# Substitutions in a minibinder for biotin carboxyl carrier protein

The target is the biotin carboxyl carrier protein of acetyl-CoA carboxylase from Acidobacteriota, possibly a single domain of it.

Target sequence: MNIKEIKELMEAVRQNGIAELELERAGVKVRIRKEGHLAPMGSTLPVSTSNLTASHPVPLASSMGGSSVPTPSLPGSPVTADEEELYVVRSPIVGTFHRAPNPNAEPFVKPGDLVEPGRVLCIIEAMKLMNEIESEVSGEIAVIYLENGEPVEFGQALFGIRLVQKT

Starting minibinder: HPHRPPAYTARLLFDLRGGETPEEIARKVHRFQLLLLRIILREFGSRDSRFYARIVWRPIRDSGRPRVYVRISFYED

Predicted complex (target, then binder):
Amino acid sequence: MNIKEIKELMEAVRQNGIAELELERAGVKVRIRKEGHLAPMGSTLPVSTSNLTASHPVPLASSMGGSSVPTPSLPGSPVTADEEELYVVRSPIVGTFHRAPNPNAEPFVKPGDLVEPGRVLCIIEAMKLMNEIESEVSGEIAVIYLENGEPVEFGQALFGIRLVQKT
Amino acid sequence: HPHRPPAYTARLLFDLRGGETPEEIARKVHRFQLLLLRIILREFGSRDSRFYARIVWRPIRDSGRPRVYVRISFYED
């Protein structure tokens, strides 16, 4: 990786709210962190061992008032495993939806299939790049929102997964 | 079944402000993915090789901050 590319990446990290980026190619890693805290020069750092031991002193200043828990949950469309609420897999890119790795292959998944984290569900093709979309959850494919060959937009729903709590 | 090592891996942590919609998050990821594609195409660029990618992303909370973890793995066919 050359200096121009590193500079582009540093600019992208700055502009896109990226806290950390790590790239690995051929066993070589490059890590870029957004510098939110300055290590002073000459500090002998390996001392993050200031074991502020989690003796858990409650910082009293703000624990009063019974504001024990707000409920601002970020979306990610929480799973409400009610009968009708599904975990929705959404596309992070624009492209073309493919249910199979090539036109003559069996689909990656069908309605009714059980899936686990890491299971490939589909491919979104953009330019010459085949982007495999994996499940992040264990569950049953309840619905597939698109048909093979259909265009896909950012954030478009691809699959509805009913979560399964099997132990 | 077969896991071969990817030719190129990117791992990212995005800071969120809180309250972002799923579409706003996807747009952030997409913009950065386009940059990575441009870099990858320059390194592999004149080849007619097929590449495929696996993209995993999920929201997480880290030290009370909302973040999105993204991993992109690229494979040469």

All structures and binding outcomes here are computed, not measured.

## 1. How does the starting binder fare with P2I, H30Q and L34F?

Predicted binding is much stronger, and this design becomes the baseline. In the binder's helix, H30 lies against target F154, whereas Q30 meets target I93 and hydrogen-bonds to the V94 backbone. F34 reaches target M127, where L34 has no steady contact. Loop position 2 stays uninvolved. A new hydrogen bond and added hydrophobic contact plausibly explain the gain, though no substitution is tested alone.

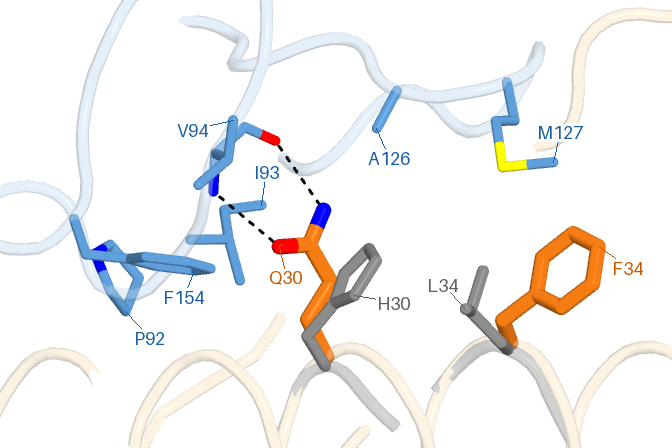
H30Q and L34F near target I93, V94, M127 and F154, with old side chains gray, new ones orange and target residues blue. The close-ups each come from a single predicted structure, whose polar contacts are dashed; the description keeps to bonds found in a majority of the models.

## 2. What happens with Y8W, R50W and W57F?

The binder is predicted to bind much more weakly, so the baseline stays. Each replacement keeps some packing but loses a hydrogen bond: first-strand Y8 to target R25, loop R50 to the target's P101 backbone, and second-strand W57 to its P92 backbone. Position 8 also loses target L23. Aromatic bulk seems a poor substitute for well-placed polar groups.

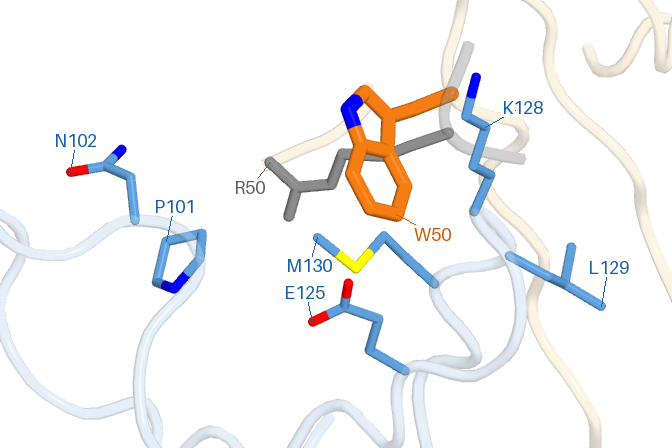
R50W near target P101, K128 and M130.

## 3. What is the effect of A10L and Y52R?

Predicted binding is far weaker. First-strand L10 settles against target L21 and L23, which alanine only grazes. In the second strand, R52 forms a salt bridge with target E132 but gives up the tyrosine's contact with I123 and M130. The binder shifts, suggesting that either the lost hydrophobic cover or the added bulk outweighs the new contacts.

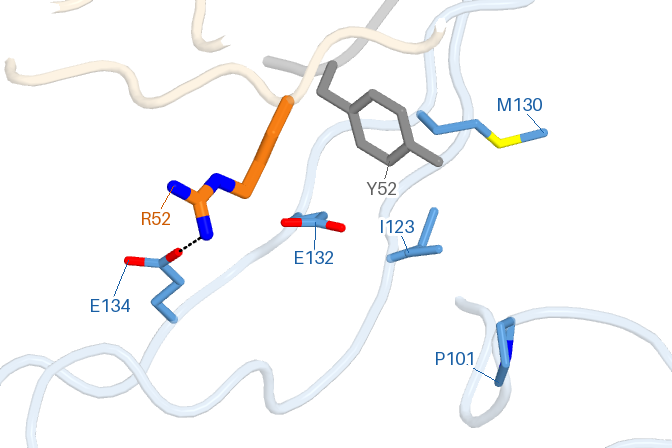
Y52R near target I123, M130 and E132.

## 4. How do I39M, W57F and R58E compare with the baseline?

Together they weaken predicted binding. Helix residue 39 keeps target E5 and L9 but loses E8. F57 lacks tryptophan's ring NH for bonding to target P92, and lies against target L60 and A61 in an altered pose. Neighboring position 58 has no steady contact with either charge. Binder D15 also loses its backbone bond to target G17, which may contribute.

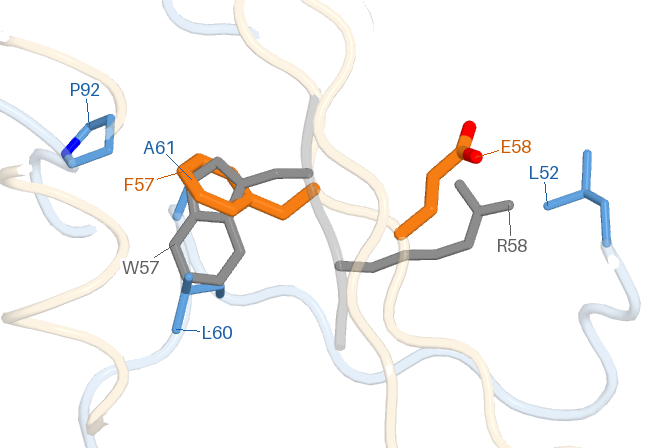
W57F and R58E with target L60, A61 and P92, the old binder laid onto the new pose.

## 5. What follows from F32I, F51W and I55E?

This variant is predicted to bind more weakly. In the helix, F32 spans target A12, N16 and I18, while the smaller I32 retains only I18. Second-strand W51 loses the backbone hydrogen bonds that F51 makes to target K128 and M130. Position 55 remains marginal. The binder moves, and looser strand pairing is one plausible cost.

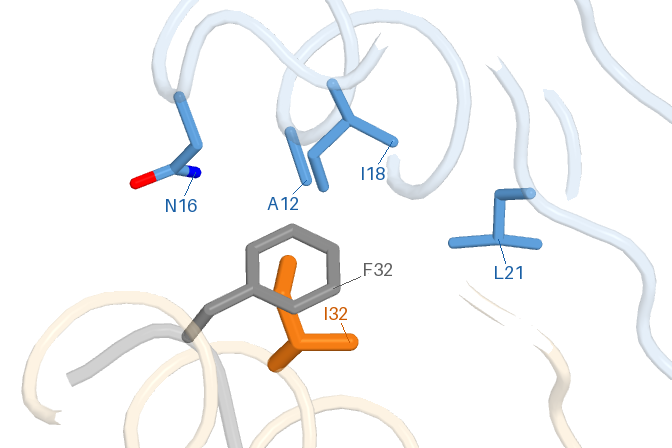
F32I near target A12, N16 and I18.

## 6. Where do A7Y and F44H leave the binder?

Its predicted binding is weaker. First-strand position 7 only brushes target E24, R25 and A26 with either side chain, and helix position 44 loses a faint contact with target M127. These local changes explain little, but the pose moves and binder Y8 loses its hydrogen bond to target R25.

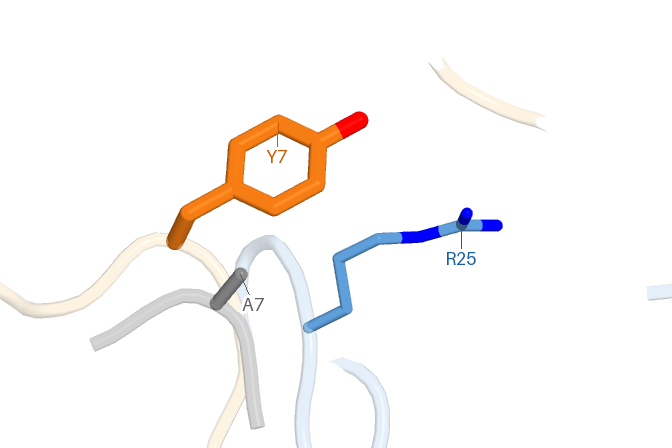
A7Y beside target R25.

## 7. What do T9E and R71N do?

They make predicted binding much weaker. First-strand E9 preserves threonine's backbone bond to target E24 but brings a negative charge close to that glutamate. Third-strand N71 loses arginine's slight contact with target E134, and the binder shifts. Both substitutions make the binder more negative near acidic residues, so poorer charge matching is a reasonable inference.

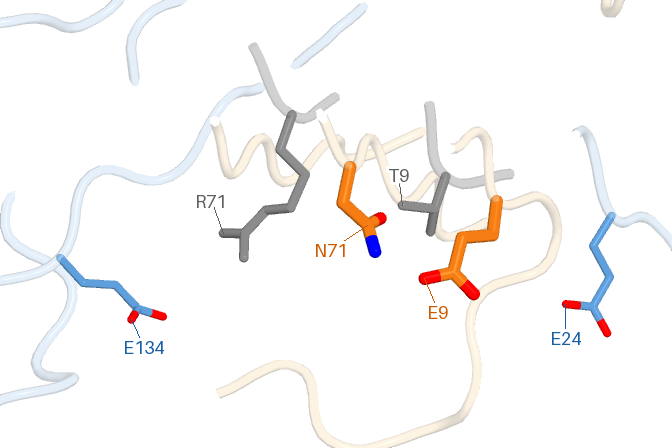
T9E and R71N with target E24 and E134.

## 8. How does the binder respond to Q30D, I39T and P59T?

Predicted binding is far weaker, and the complex cannot be modelled reliably, so new contacts are unknown. In the baseline helix, Q30 bonds to the target's V94 backbone and I39 lies against target E5, E8 and L9. Second-strand P59 has no steady contact. Aspartate lacks glutamine's reach and amide donor, and threonine offers less nonpolar surface than isoleucine, so either could matter.

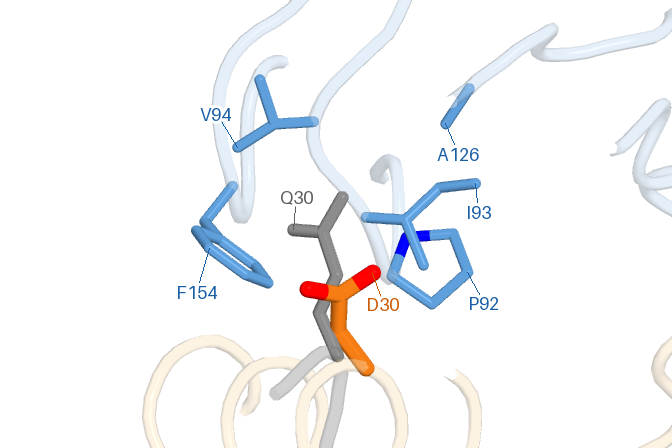
Q30D near target I93, V94 and F154.

## 9. What comes of Y8L, F44L and R54K?

The binder is predicted to bind far more weakly, in a shifted pose. L8 still touches target R25 but loses tyrosine's hydrogen bond and its contact with L23. Helix position 44 stays peripheral. Second-strand K54 keeps the salt bridges to target E132 and E134 without arginine's close packing, so preserving charge may not be enough.

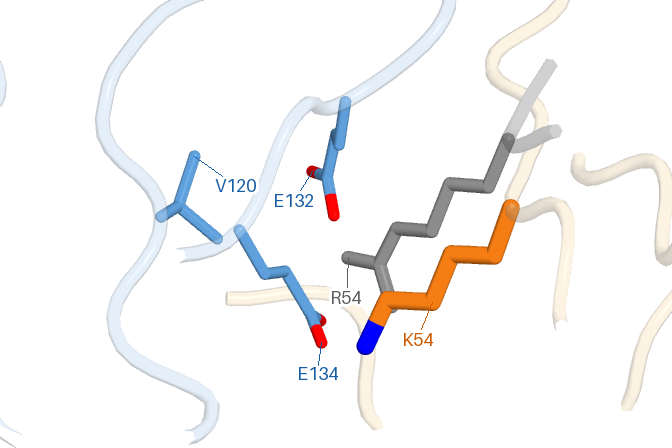
R54K near target E132 and E134.

## 10. What is the result of A26F and I55Y?

Predicted binding becomes much weaker. Helix residue F26 adds target R90 to alanine's contact with F154, and second-strand Y55 gains a backbone bond to target E132. However, the pose changes, and binder Q30, Q33 and F34 lose contacts with target V94, L129 and M127, respectively. The larger rings may unseat the helix.

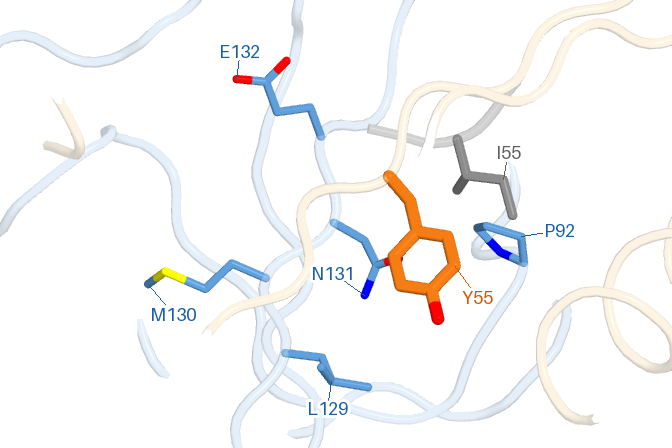
I55Y near target P92, N131 and E132.

## 11. How do F32M and I39M fare?

With these helix substitutions, predicted binding is far weaker. M32 keeps target A12 and I18 but loses N16, while M39 trades target E8 for M1. As the binder moves, its R50 loses contact with target M130, and its F51 loses the backbone bond to that residue. The cost may therefore lie away from the substituted sites.

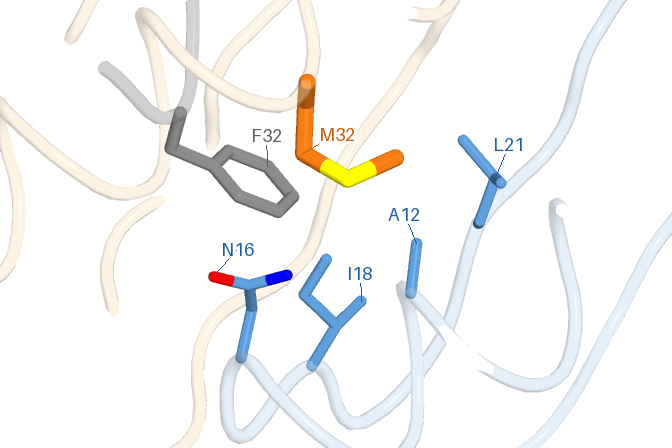
F32M near target A12, N16 and I18.

## 12. What happens with Q30H, Q33R and I40M?

The variant is predicted to bind much more weakly, with no trustworthy placement on the target. In the baseline helix, Q30 bonds to target V94, Q33 touches target L129 and bonds to N131, and I40 rests against target L23. Losing the glutamines' amides could remove polar anchors, but there are no new contacts to confirm this.

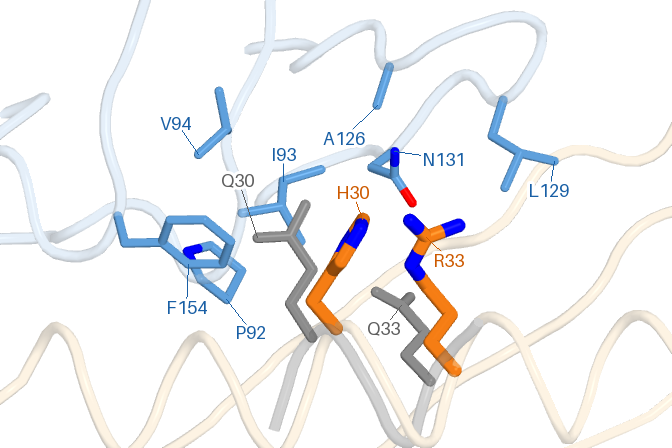
Q30H and Q33R near target V94, L129 and N131.

## 13. What do R50Y and I55E change?

Predicted binding is much weaker, and the pose shifts. Like tryptophan in trial 2, Y50 lies against target K128 and M130 but misses arginine's hydrogen bond to the P101 backbone. E55 gains a backbone bond to target E132, although it also adds negative charge in that area. The repeated pattern at 50 suggests that arginine's long, hydrogen-donating side chain suits this loop.

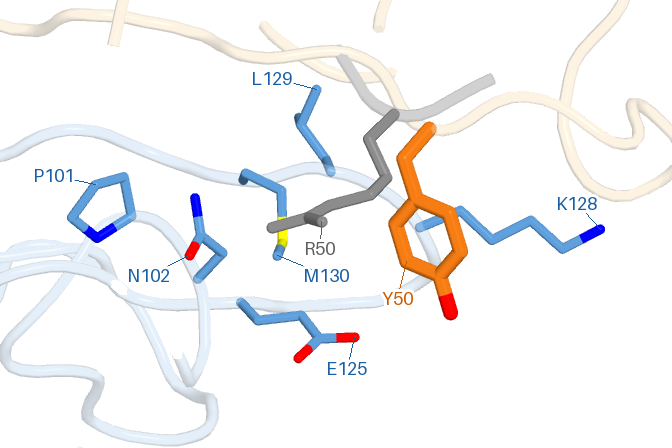
R50Y near target P101, K128 and M130.

## 14. How does the baseline take L13I, Q30H and F34L?

It is predicted to bind far more weakly. First-strand I13 keeps the backbone bonds to target A19 and E20 and adds packing there. The other substitutions restore the starting helix residues, and in the shifted pose neither makes steady contact, losing target I93, V94 and M127. This supports Q30 and F34 as contributors in trial 1, without separating them.

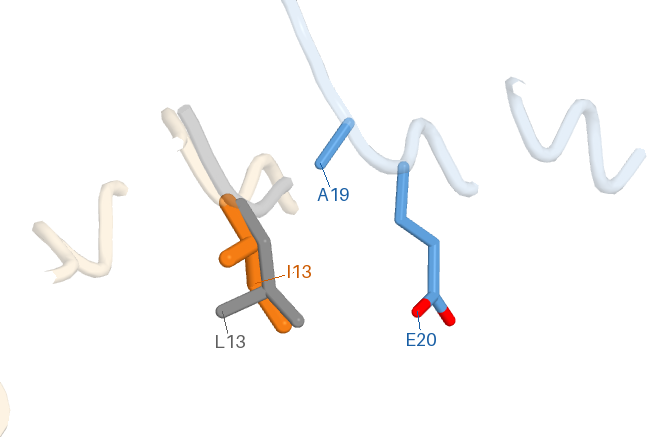
L13I beside target A19 and E20, the old binder laid onto the new pose.

## 15. What is the effect of A7Y, R27K and Q30G?

Predicted binding is again much weaker. Y7 remains marginal, and helix residue K27 only skims target F154, against which arginine rests. G30 has no side chain to meet target I93 or bond to V94, and glycine tends to destabilize helices. The binder shifts, probably reflecting poorer support for this part of the helix.

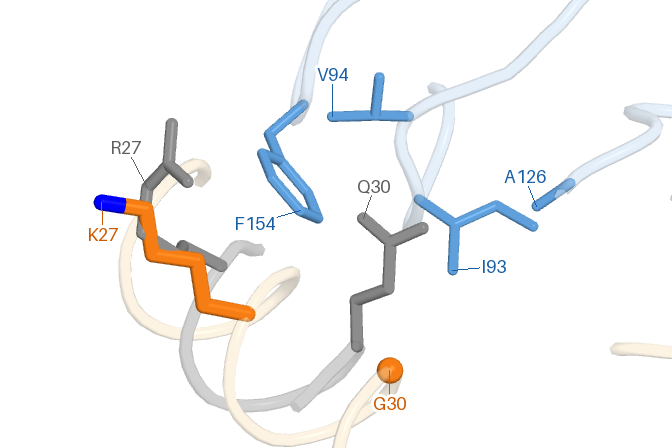
Q30G and R27K near target I93, V94 and F154.

## 16. What follows from E23D and D48E?

Both preserve charge, yet predicted binding is far weaker. Helix residue E23 lies against target F154, which the shorter aspartate scarcely reaches. Loop position 48 has no steady contact either way. Lost reach and aspartate's lower helix propensity may contribute, but the contacts hardly explain so large a change.

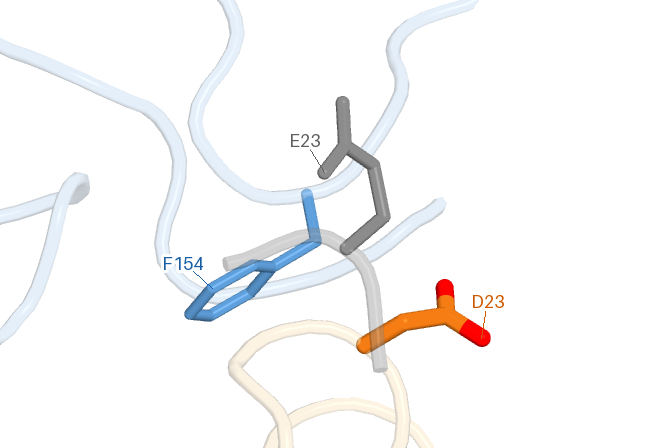
E23D beside target F154.

## 17. How do R42H and A53L fare?

The binder is predicted to bind much more weakly. Helix residue H42 removes a positive charge near target K4 and only grazes E5. Second-strand L53 keeps alanine's backbone bonds to target M130 and E132 and its contact with L129, while adding N131. These changes look harmless, so the contacts leave the outcome unexplained.

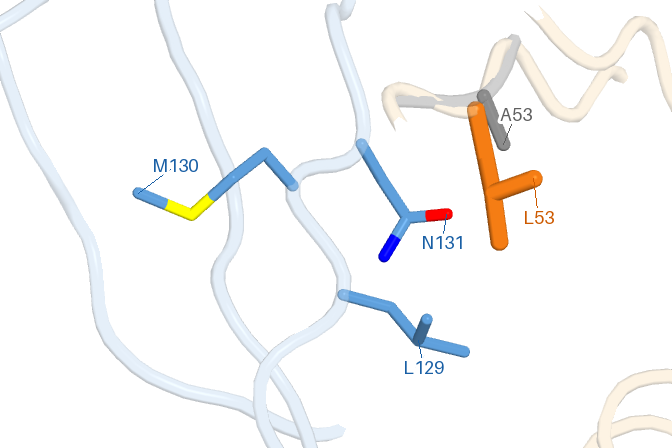
A53L near target L129, M130 and N131.

## 18. What comes of F32M and E76P?

Predicted binding is stronger, and this design becomes the baseline. M32 again keeps target A12 and I18 while losing N16. In the shifted pose, binder K28 takes up N16 and hydrogen-bonds to its backbone, and binder L13 gains packing against target A19. Third-strand position 76 has no steady contact before or after, so any effect of proline is presumably indirect. Given trial 11, the effect of F32M may depend on its companion substitution.

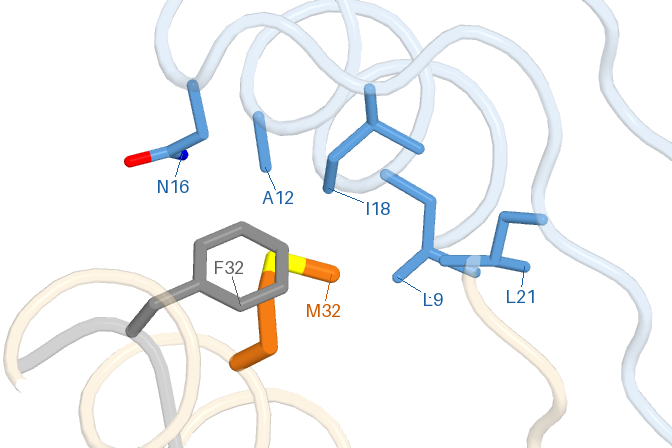
F32M near target L9, A12, N16 and I18.

## What the predictions favor against this target

The best design carries P2I, H30Q, F32M, L34F and E76P. It has a confidently modelled interface and is predicted to bind far more tightly than the starting binder.

Final minibinder: HIHRPPAYTARLLFDLRGGETPEEIARKVQRMQFLLLRIILREFGSRDSRFYARIVWRPIRDSGRPRVYVRISFYPD

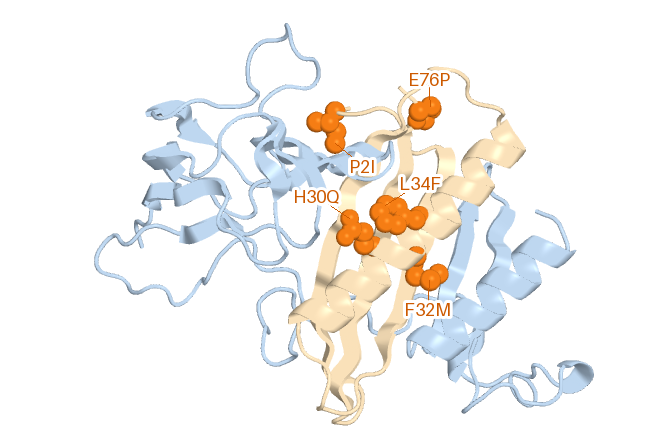
The final complex, with the target pale blue, the binder pale orange and side chains that differ from the start as orange spheres.

The predictions favor a binder that pairs backbones with separate target strands. Binder T9, R11 and L13 run along target A19 to E24, while F51 and A53 pair with target M130 and E132. Arginines at binder positions 11 and 54 complement the glutamates there, and Y52 covers hydrophobic target I123 and M130.

In the helix, the predictions favor nonpolar side chains at 32, 34 and 39: methionine or phenylalanine against target A12 and I18, phenylalanine against M127, and isoleucine against L9. They also favor well-placed hydrogen-bonding groups, with binder Q30 reaching target V94, Q33 reaching N131, Y8 reaching R25 and R50 reaching P101.

Since substitutions come in groups, these preferences remain inferences. The predictions disfavor negative charge beside the target's glutamates, aromatic replacements for binder R50, shorter side chains facing target F154, and added bulk that gains a local contact while displacing the helix.